Biochemist: What is the target, and where is the site?

Structural biologist: It is a STAS domain-containing protein from Propionispora, possibly just one domain of it. The site is a largely hydrophobic helical face with neighbouring strands and loops.

Biochemist: The binder is a nanobody, and both chains are numbered sequentially, without an antibody scheme.

Target: MSIWSKLDFRQVTITVSGEMFAEHVDMLKHNLLDRLQYGYHRVLLDMNSVREFPVSLIAVLAELRQRFAKHGGELVIDYQNGMIREWDS

Starting nanobody: QVQLVESGGGLVQAGGSLRLSCVVSGSISSSNAMGWYRQAPGKQRELVAAILSGRLTAYVDSVKGRFTISKDNAKKTVYLQMNSLKPEDTADYFCNLDKGVSSSSDVWGQGTQVTVSS

A model of the two together, with the target as the first chain:
């Protein structure tokens, strides 16, 4: 699993690629919580290059989206060339 | 207040199929996440399938290719289509809306029993 980040116009883009296992889910969770703690309340998580991930990722992403929303921000997930937004669809 | 009602369980022969339904009532979760969990007697409840925002789906290895999670937003219903059922799939099945950051996120329905006979 590879993690890359880019800051562009008040939005941090984090790109994940490859196969994710349980330890990678935990690493991603901590990475995103660190961003939230340091004031990056708008994050785009690009998962378009992820080939496989464990079911535990869904629960973690759901928790994180609630955490970002509580801070007035948003965690947007880009997967299969479609944006997953809490309130857009 | 969110309420979750599971249905569709029953007794089925190995190799058979069942479709579980989870009707969600009350306030909608901000995460739009739903999961199907199962618990066999004497075992811990485990997450077997999950869906986020109707599009991101994942499964544990033991059910991949056999189970399909889906969501009907208009009916506020989440489904678990279970095909090629095996005796080890025997369990109580529960849906849960999501896991929040507070203790109140532990709301569970009554579940629906699935029994797979050989």
């Amino acid at each position: 699993m590879s993690i890359w980040s880019k800051l562009d116009f008040r939005q941090v883009t984090i790109t994940v690629s490859g196969e994710m296992f349980a330890e990678h889910v935990d690493m991603l969770k901590h990475n995103l919580l660190d961003r939230l703690q340091y004031g990056y309340h708008r994050v785009l998580l690009d998962m378009n290059s992820v080939r496989e991930f464990p079911v535990s990722l869904i629960a973690v992403l759901a928790e994180l989206r609630q955490r970002f929303a509580k801070h007035g921000g948003e965690l947007v997930i880009d997967y299969q060339n479609g944006m997953i937004r809490e309130w857009d669809s | 207040q969110v309420q979750l009602v599971e249905s569709g369980g029953g007794l089925v022969q190995a190799g058979g199929s069942l479709r579980l339904s989870c009707v969600v009532s009350g306030s909608i979760s901000s995460s739009n996440a739903m999961g199907w969990y199962r618990q066999a007697p004497g075992k811990q409840r485990e997450l077997v399938a999950a869906i986020l925002s109707g599009r991101l789906t994942a499964y544990v290895d033991s059910v991949k290719g056999r189970f399909t999670i889906s969501k009907d937003n208009a009916k506020k219903t989440v489904y678990l289509q279970m095909n090629s059922l095996k005796p080890e799939d025997t369990a109580d099945y529960f849906c849960n809306l999501d896991k929040g950051v507070s203790s109140s996120s532990d709301v569970w329905g009554q579940g629906t029993q699935v029994t797979v006979s050989s």

How do they meet?

Structural biologist: Mainly through CDR2, whose Ala50, Leu52, Leu56 and Ala58 cover a patch including target Phe53, Ile58 and Leu61. All structures and binding effects here are computed estimates that experiments would have to confirm.

Biochemist: Each nanobody mutant is compared with the working design, the best so far. What does Ser30→Asp in CDR1 do?

Structural biologist: Predicted affinity decreases. Ser30 grazes target Glu86, so charge repulsion is conceivable in this background, but the mutant has no reliable pose to check.

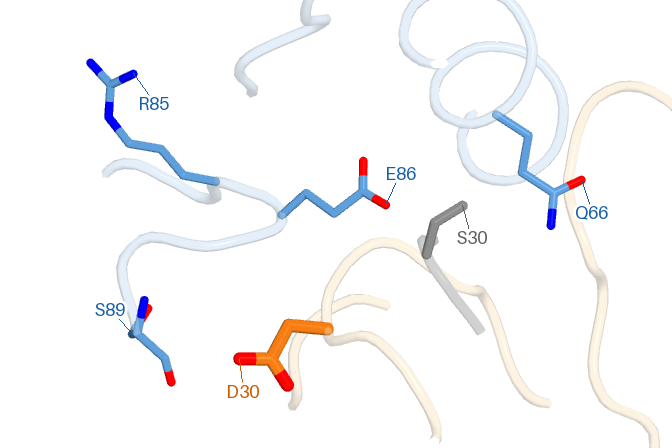
Ser30→Asp on the earlier pose near target Glu86, with old side chains gray, new ones orange and target residues blue. Only one of the repeated predictions is pictured each time, with dashes for its possible hydrogen bonds; the text counts only contacts that most of the models share.

Biochemist: And Ser31→Ile + Leu56→Met?

Structural biologist: A predicted gain, making this the working design. Position 31 trades target Gln66 for Trp87. Met56 keeps leucine's contacts with target Phe53, Ile58 and Tyr79 and adds Met47, Leu61 and Ile84, perhaps because a flexible chain fits that hydrophobic pocket. Binder Asn32 also gains a hydrogen bond to target Arg65. Neither mutation can be credited alone.

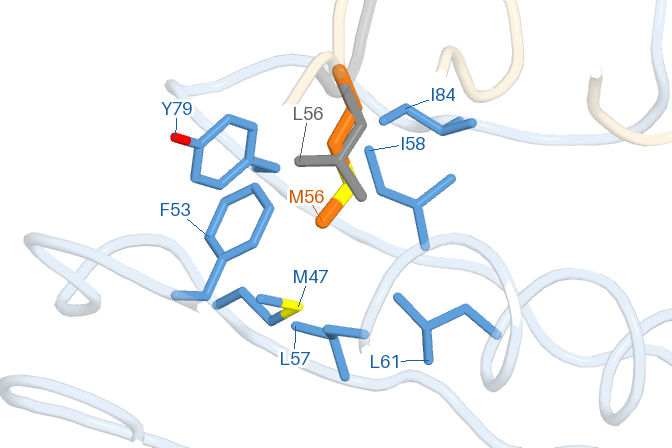
Leu56→Met among target Met47, Phe53, Leu61 and Tyr79.

Biochemist: What about Ala33→Leu in CDR1?

Structural biologist: It is predicted to destabilize the complex. Alanine only brushes target Ala62 and Trp87. Leucine presses on Ala62, but binder Leu52 loses target Arg65, suggesting that added bulk disturbs neighbouring packing.

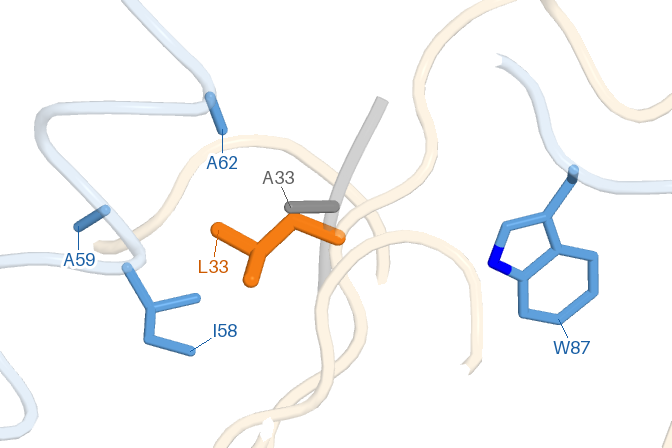
Ala33→Leu beside target Ala62 and Trp87.

Biochemist: Asn32→Thr + Ser53→Lys + Arg55→Ser?

Structural biologist: Predicted affinity decreases sharply, with no dependable pose. Asn32 and Ser53 both hydrogen-bond to target Arg65, and Arg55 rests on target Ile84. Lysine near that arginine may be unfavourable, but the effects are inseparable.

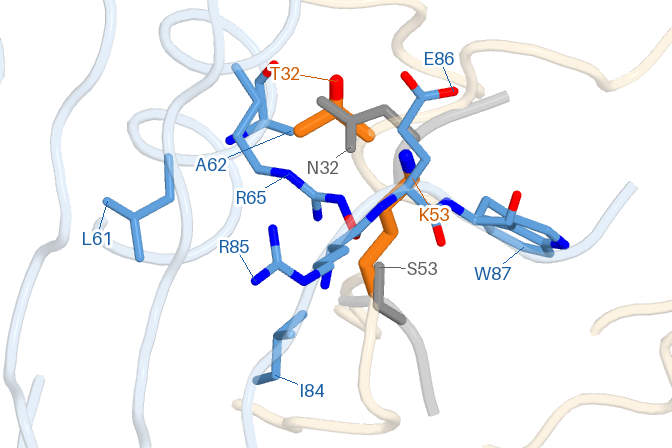
Asn32→Thr + Ser53→Lys on the earlier pose near target Ala62 and Arg65.

Biochemist: How does Ala50→Leu fare?

Structural biologist: It brings a large predicted loss and no credible pose. Ala50 already sits against target Ile58, so there is probably no room for leucine.

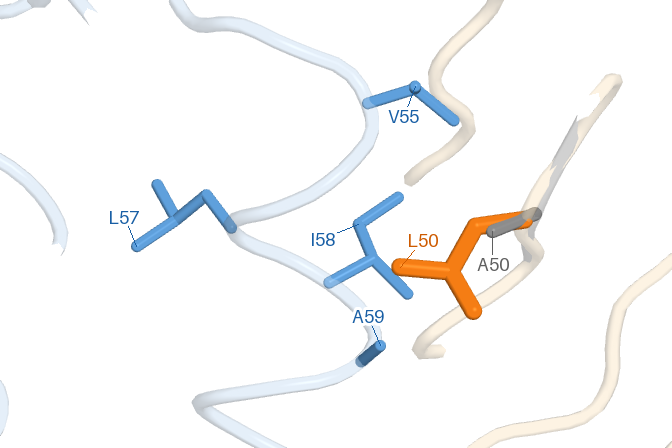
Ala50→Leu on the earlier pose beside target Ile58.

Biochemist: Take Ile51→Phe + Met56→Trp + Asp98→Tyr.

Structural biologist: These are predicted to destabilize the complex severely, and the pose is uncertain. Ile51 skims target Ile58, Met56 occupies the pocket, and CDR3's Asp98 hydrogen-bonds to target Gln66. The new aromatic rings may overcrowd the interface.

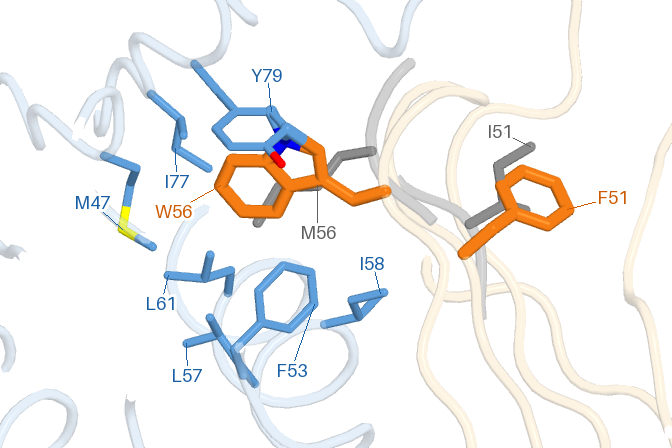
Met56→Trp + Ile51→Phe near target Phe53, Ile58 and Tyr79.

Biochemist: And Ala33→Trp?

Structural biologist: Predicted affinity decreases. Tryptophan reaches target Ile58, Leu61 and Ile77 rather than Ala62, but in a different pose. The original arrangement apparently cannot accommodate the ring.

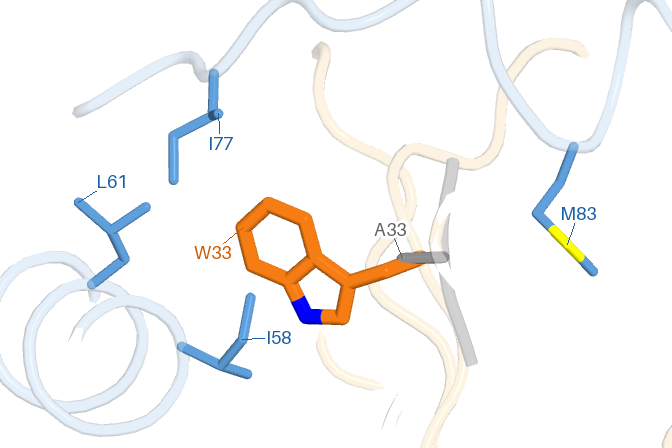
Ala33→Trp near target Ile58, Leu61 and Ile77, with the old binder laid onto the new pose.

Biochemist: Ser53→Phe + Ala58→Phe, both in CDR2?

Structural biologist: The predicted loss is large, with no trustworthy pose. Phenylalanine cannot make Ser53's side-chain type of hydrogen bond to target Arg65, and may not fit where Ala58 meets target Phe53 and Val55.

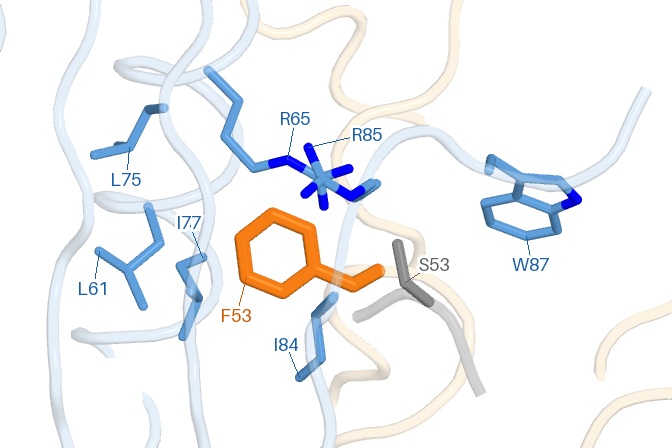
Ser53→Phe on the earlier pose near target Arg65 and Ile84.

Biochemist: What happens with Gly54→Lys in CDR2?

Structural biologist: Predicted affinity increases, and the working design adopts it. Neither residue steadily touches the target. Binder Arg55 gains a hydrogen bond to the target's Gln80 backbone and Asp98 settles on target Ala59, while hydrogen bonds to target Arg65 and Gln66 disappear. The loop may shift, but the contacts offer no clear explanation.

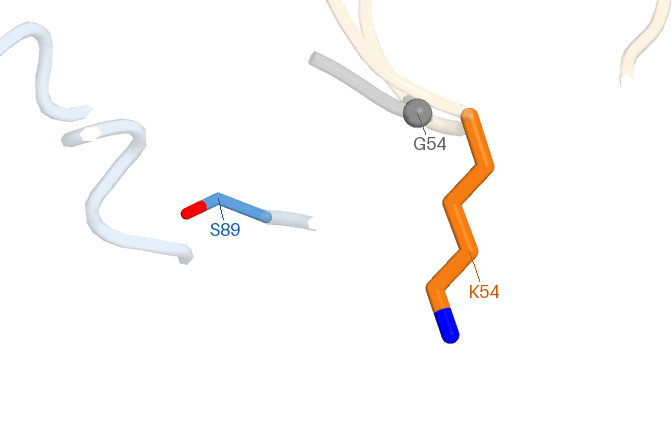
Gly54→Lys with target Ser89.

Biochemist: Ala33→Thr + Ser53→Thr + Gly100→Phe?

Structural biologist: A large predicted loss. Thr33 presses on target Ala62, and Thr53 keeps serine's contact with target Ile84. Phe100 spreads over the helix that glycine only grazes, yet binder Asn32 and Asp98 lose target Ala62 and Ala59, respectively. New bulk may displace existing packing.

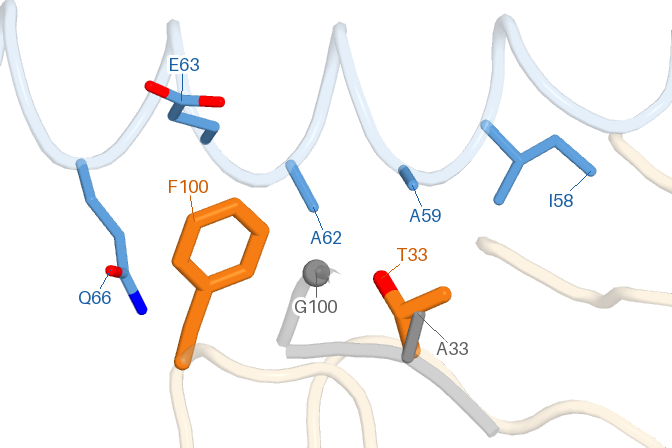
Gly100→Phe + Ala33→Thr near target Ala59, Ala62 and Glu63, with the old binder laid onto the new pose.

Biochemist: How about Ile31→Ala + Asn32→His + Leu52→Tyr?

Structural biologist: Predicted affinity decreases steeply. Ala31 scarcely reaches target Trp87. His32 exchanges packing on target Ala62 for hydrogen bonds to Arg65 and Gln66, and Tyr52 gives up target Leu61 for Ala62 and Ile77. The new contacts seemingly cannot replace the lost ones.

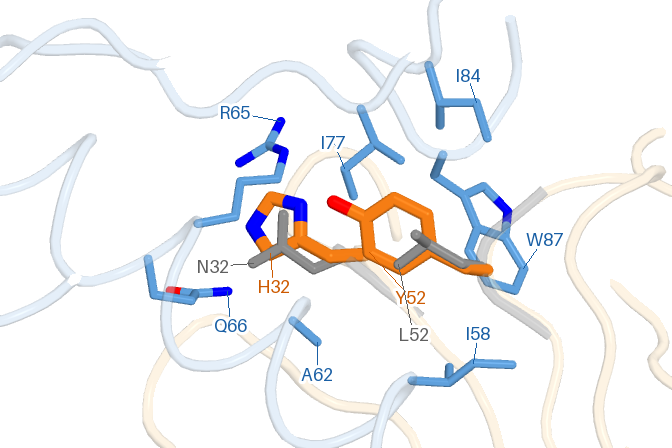
Leu52→Tyr + Asn32→His near target Ile58, Arg65 and Gln66.

Biochemist: Ala33→Leu + Thr57→Pro + Asp98→Leu?

Structural biologist: The combination is predicted to destabilize the complex greatly. Leu98 adds target Ile58 to Ala59, and Pro57 remains peripheral. Leu33 again leans on target Ala62, which binder Asn32 loses. Crowding is plausible, as is backbone strain from proline.

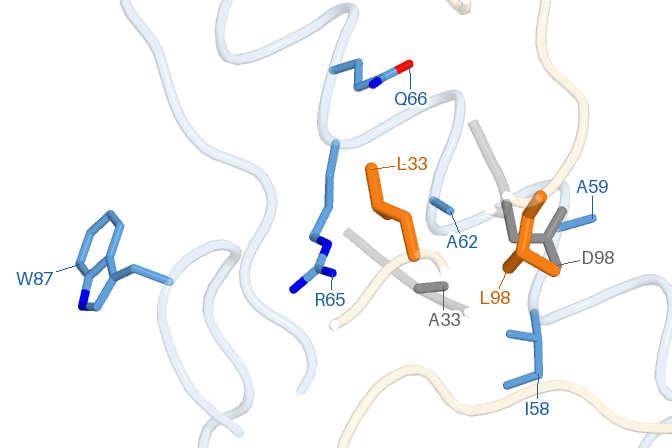
Asp98→Leu + Ala33→Leu beside target Ile58, Ala59 and Ala62.

Biochemist: Consider Ile31→Met + Arg55→Ser + Lys99→Asn.

Structural biologist: That gives a predicted loss. Met31 keeps target Trp87 and Asn99 picks up target Ala59, but Ser55 lacks arginine's hydrogen bond to the target's Gln80 backbone, a possible cause.

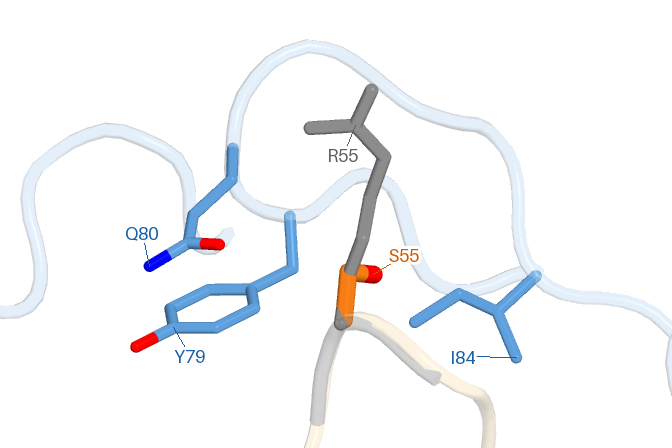
Arg55→Ser near target Tyr79, Gln80 and Ile84.

Biochemist: What does Met56→Phe do?

Structural biologist: Predicted affinity decreases, although phenylalanine keeps methionine's partners and adds target Ile58 and Ile77. A rigid ring may touch more of the pocket yet fit it less comfortably.

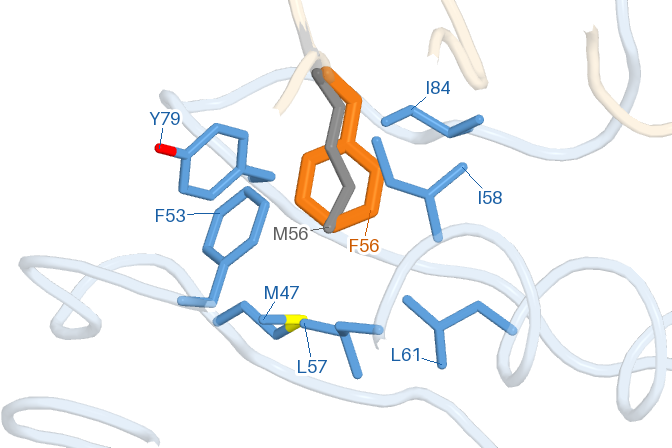
Met56→Phe among target Met47, Phe53, Ile58 and Tyr79.

Biochemist: Lys99→Ser + Asp106→Asn, in CDR3?

Structural biologist: Predicted affinity is essentially unchanged, so the working design stays. Before and after, position 99 just brushes target Gln66 and position 106 has no steady partner.

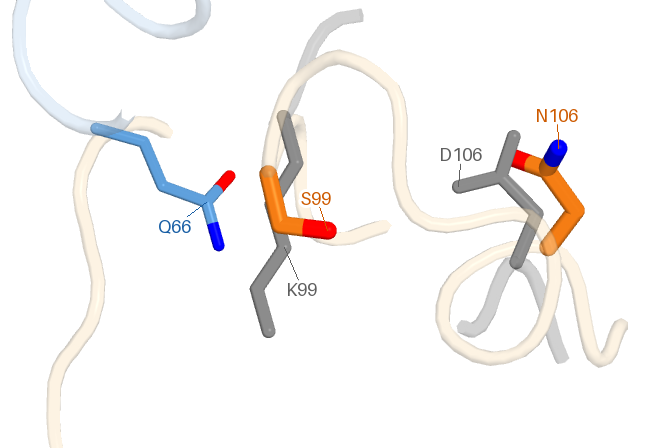
Lys99→Ser + Asp106→Asn with target Gln66.

Biochemist: And Arg55→Asp + Asp98→Asn?

Structural biologist: The pair is predicted to destabilize the complex. Asp55 cannot donate arginine's hydrogen bond to the target's Gln80 backbone, and Asn98 loosens the contact with target Ala59. Either could matter.

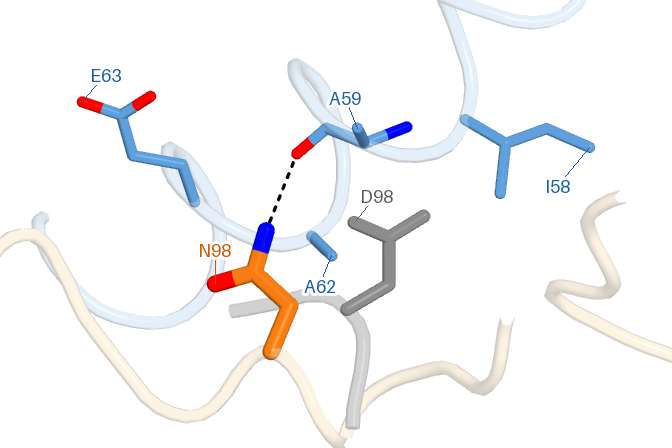
Asp98→Asn near target Ala59 and Ala62.

Biochemist: Ile31→Phe + Leu52→Met + Tyr59→Leu?

Structural biologist: Predicted affinity holds about level, and none is kept. Phe31 retains target Trp87, position 59 stays marginal, and Met52 adds target Ala62 and Ile77. Binder Met56 and Asp98 lose target Leu61 and Ala59, respectively, perhaps cancelling that benefit.

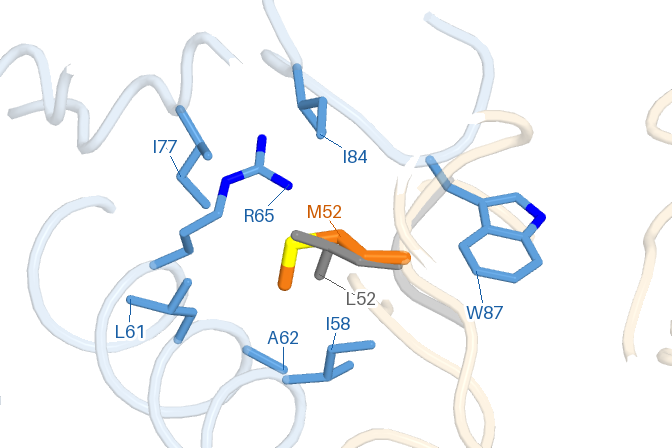
Leu52→Met among target Ile58, Leu61, Ala62 and Ile77.

Biochemist: What about Ser30→Asp + Asp98→Val + Lys99→Ser?

Structural biologist: A predicted gain, and this becomes the working design. Val98 replaces aspartate against target Ala59, plausibly a better nonpolar match, though no mutant isolates it. Ser99 makes no steady contact. Neither does position 30 in this background, which may be why aspartate is now tolerated.

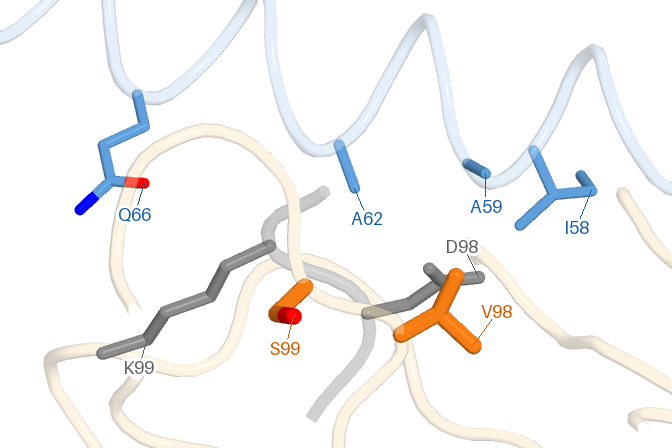
Asp98→Val + Lys99→Ser near target Ala59 and Gln66.

Biochemist: Which design is best overall?

Structural biologist: That one, with a confidently modelled interface and a large predicted gain over the start. It carries Ser30→Asp + Ser31→Ile + Gly54→Lys + Leu56→Met + Asp98→Val + Lys99→Ser.

Final nanobody: QVQLVESGGGLVQAGGSLRLSCVVSGSISDINAMGWYRQAPGKQRELVAAILSKRMTAYVDSVKGRFTISKDNAKKTVYLQMNSLKPEDTADYFCNLVSGVSSSSDVWGQGTQVTVSS

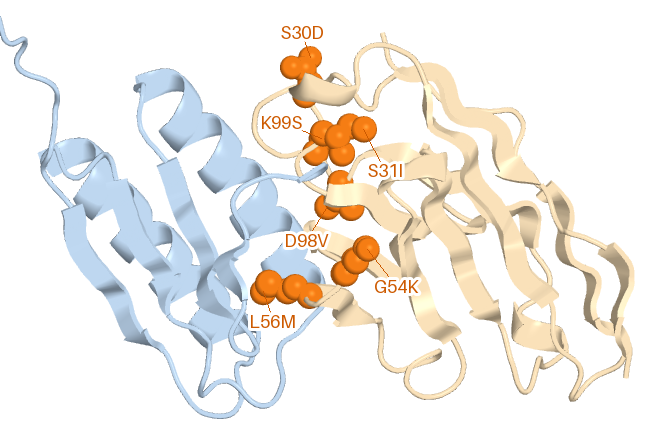
The final complex, with the target pale blue, the binder pale orange and mutated side chains as orange spheres.

Biochemist: So what does this target want from a binder?

Structural biologist: The predictions favor fitted hydrophobic packing, led by CDR2. That means flexible Met56 in the pocket around target Met47, Phe53 and Tyr79, Leu52 over target Ile58 and Leu61, and small alanines at binder positions 33, 50 and probably 58. They also appear to favor a sizeable hydrophobic residue at 31 against target Trp87, valine at 98 against target Ala59, and arginine at 55. Lys54 helps without steady contact, and framework Lys64 keeps its salt bridge to target Glu52. Avoid enlarging positions 33 and 50 or putting a ring at 56, since extra contacts often accompany a predicted loss here.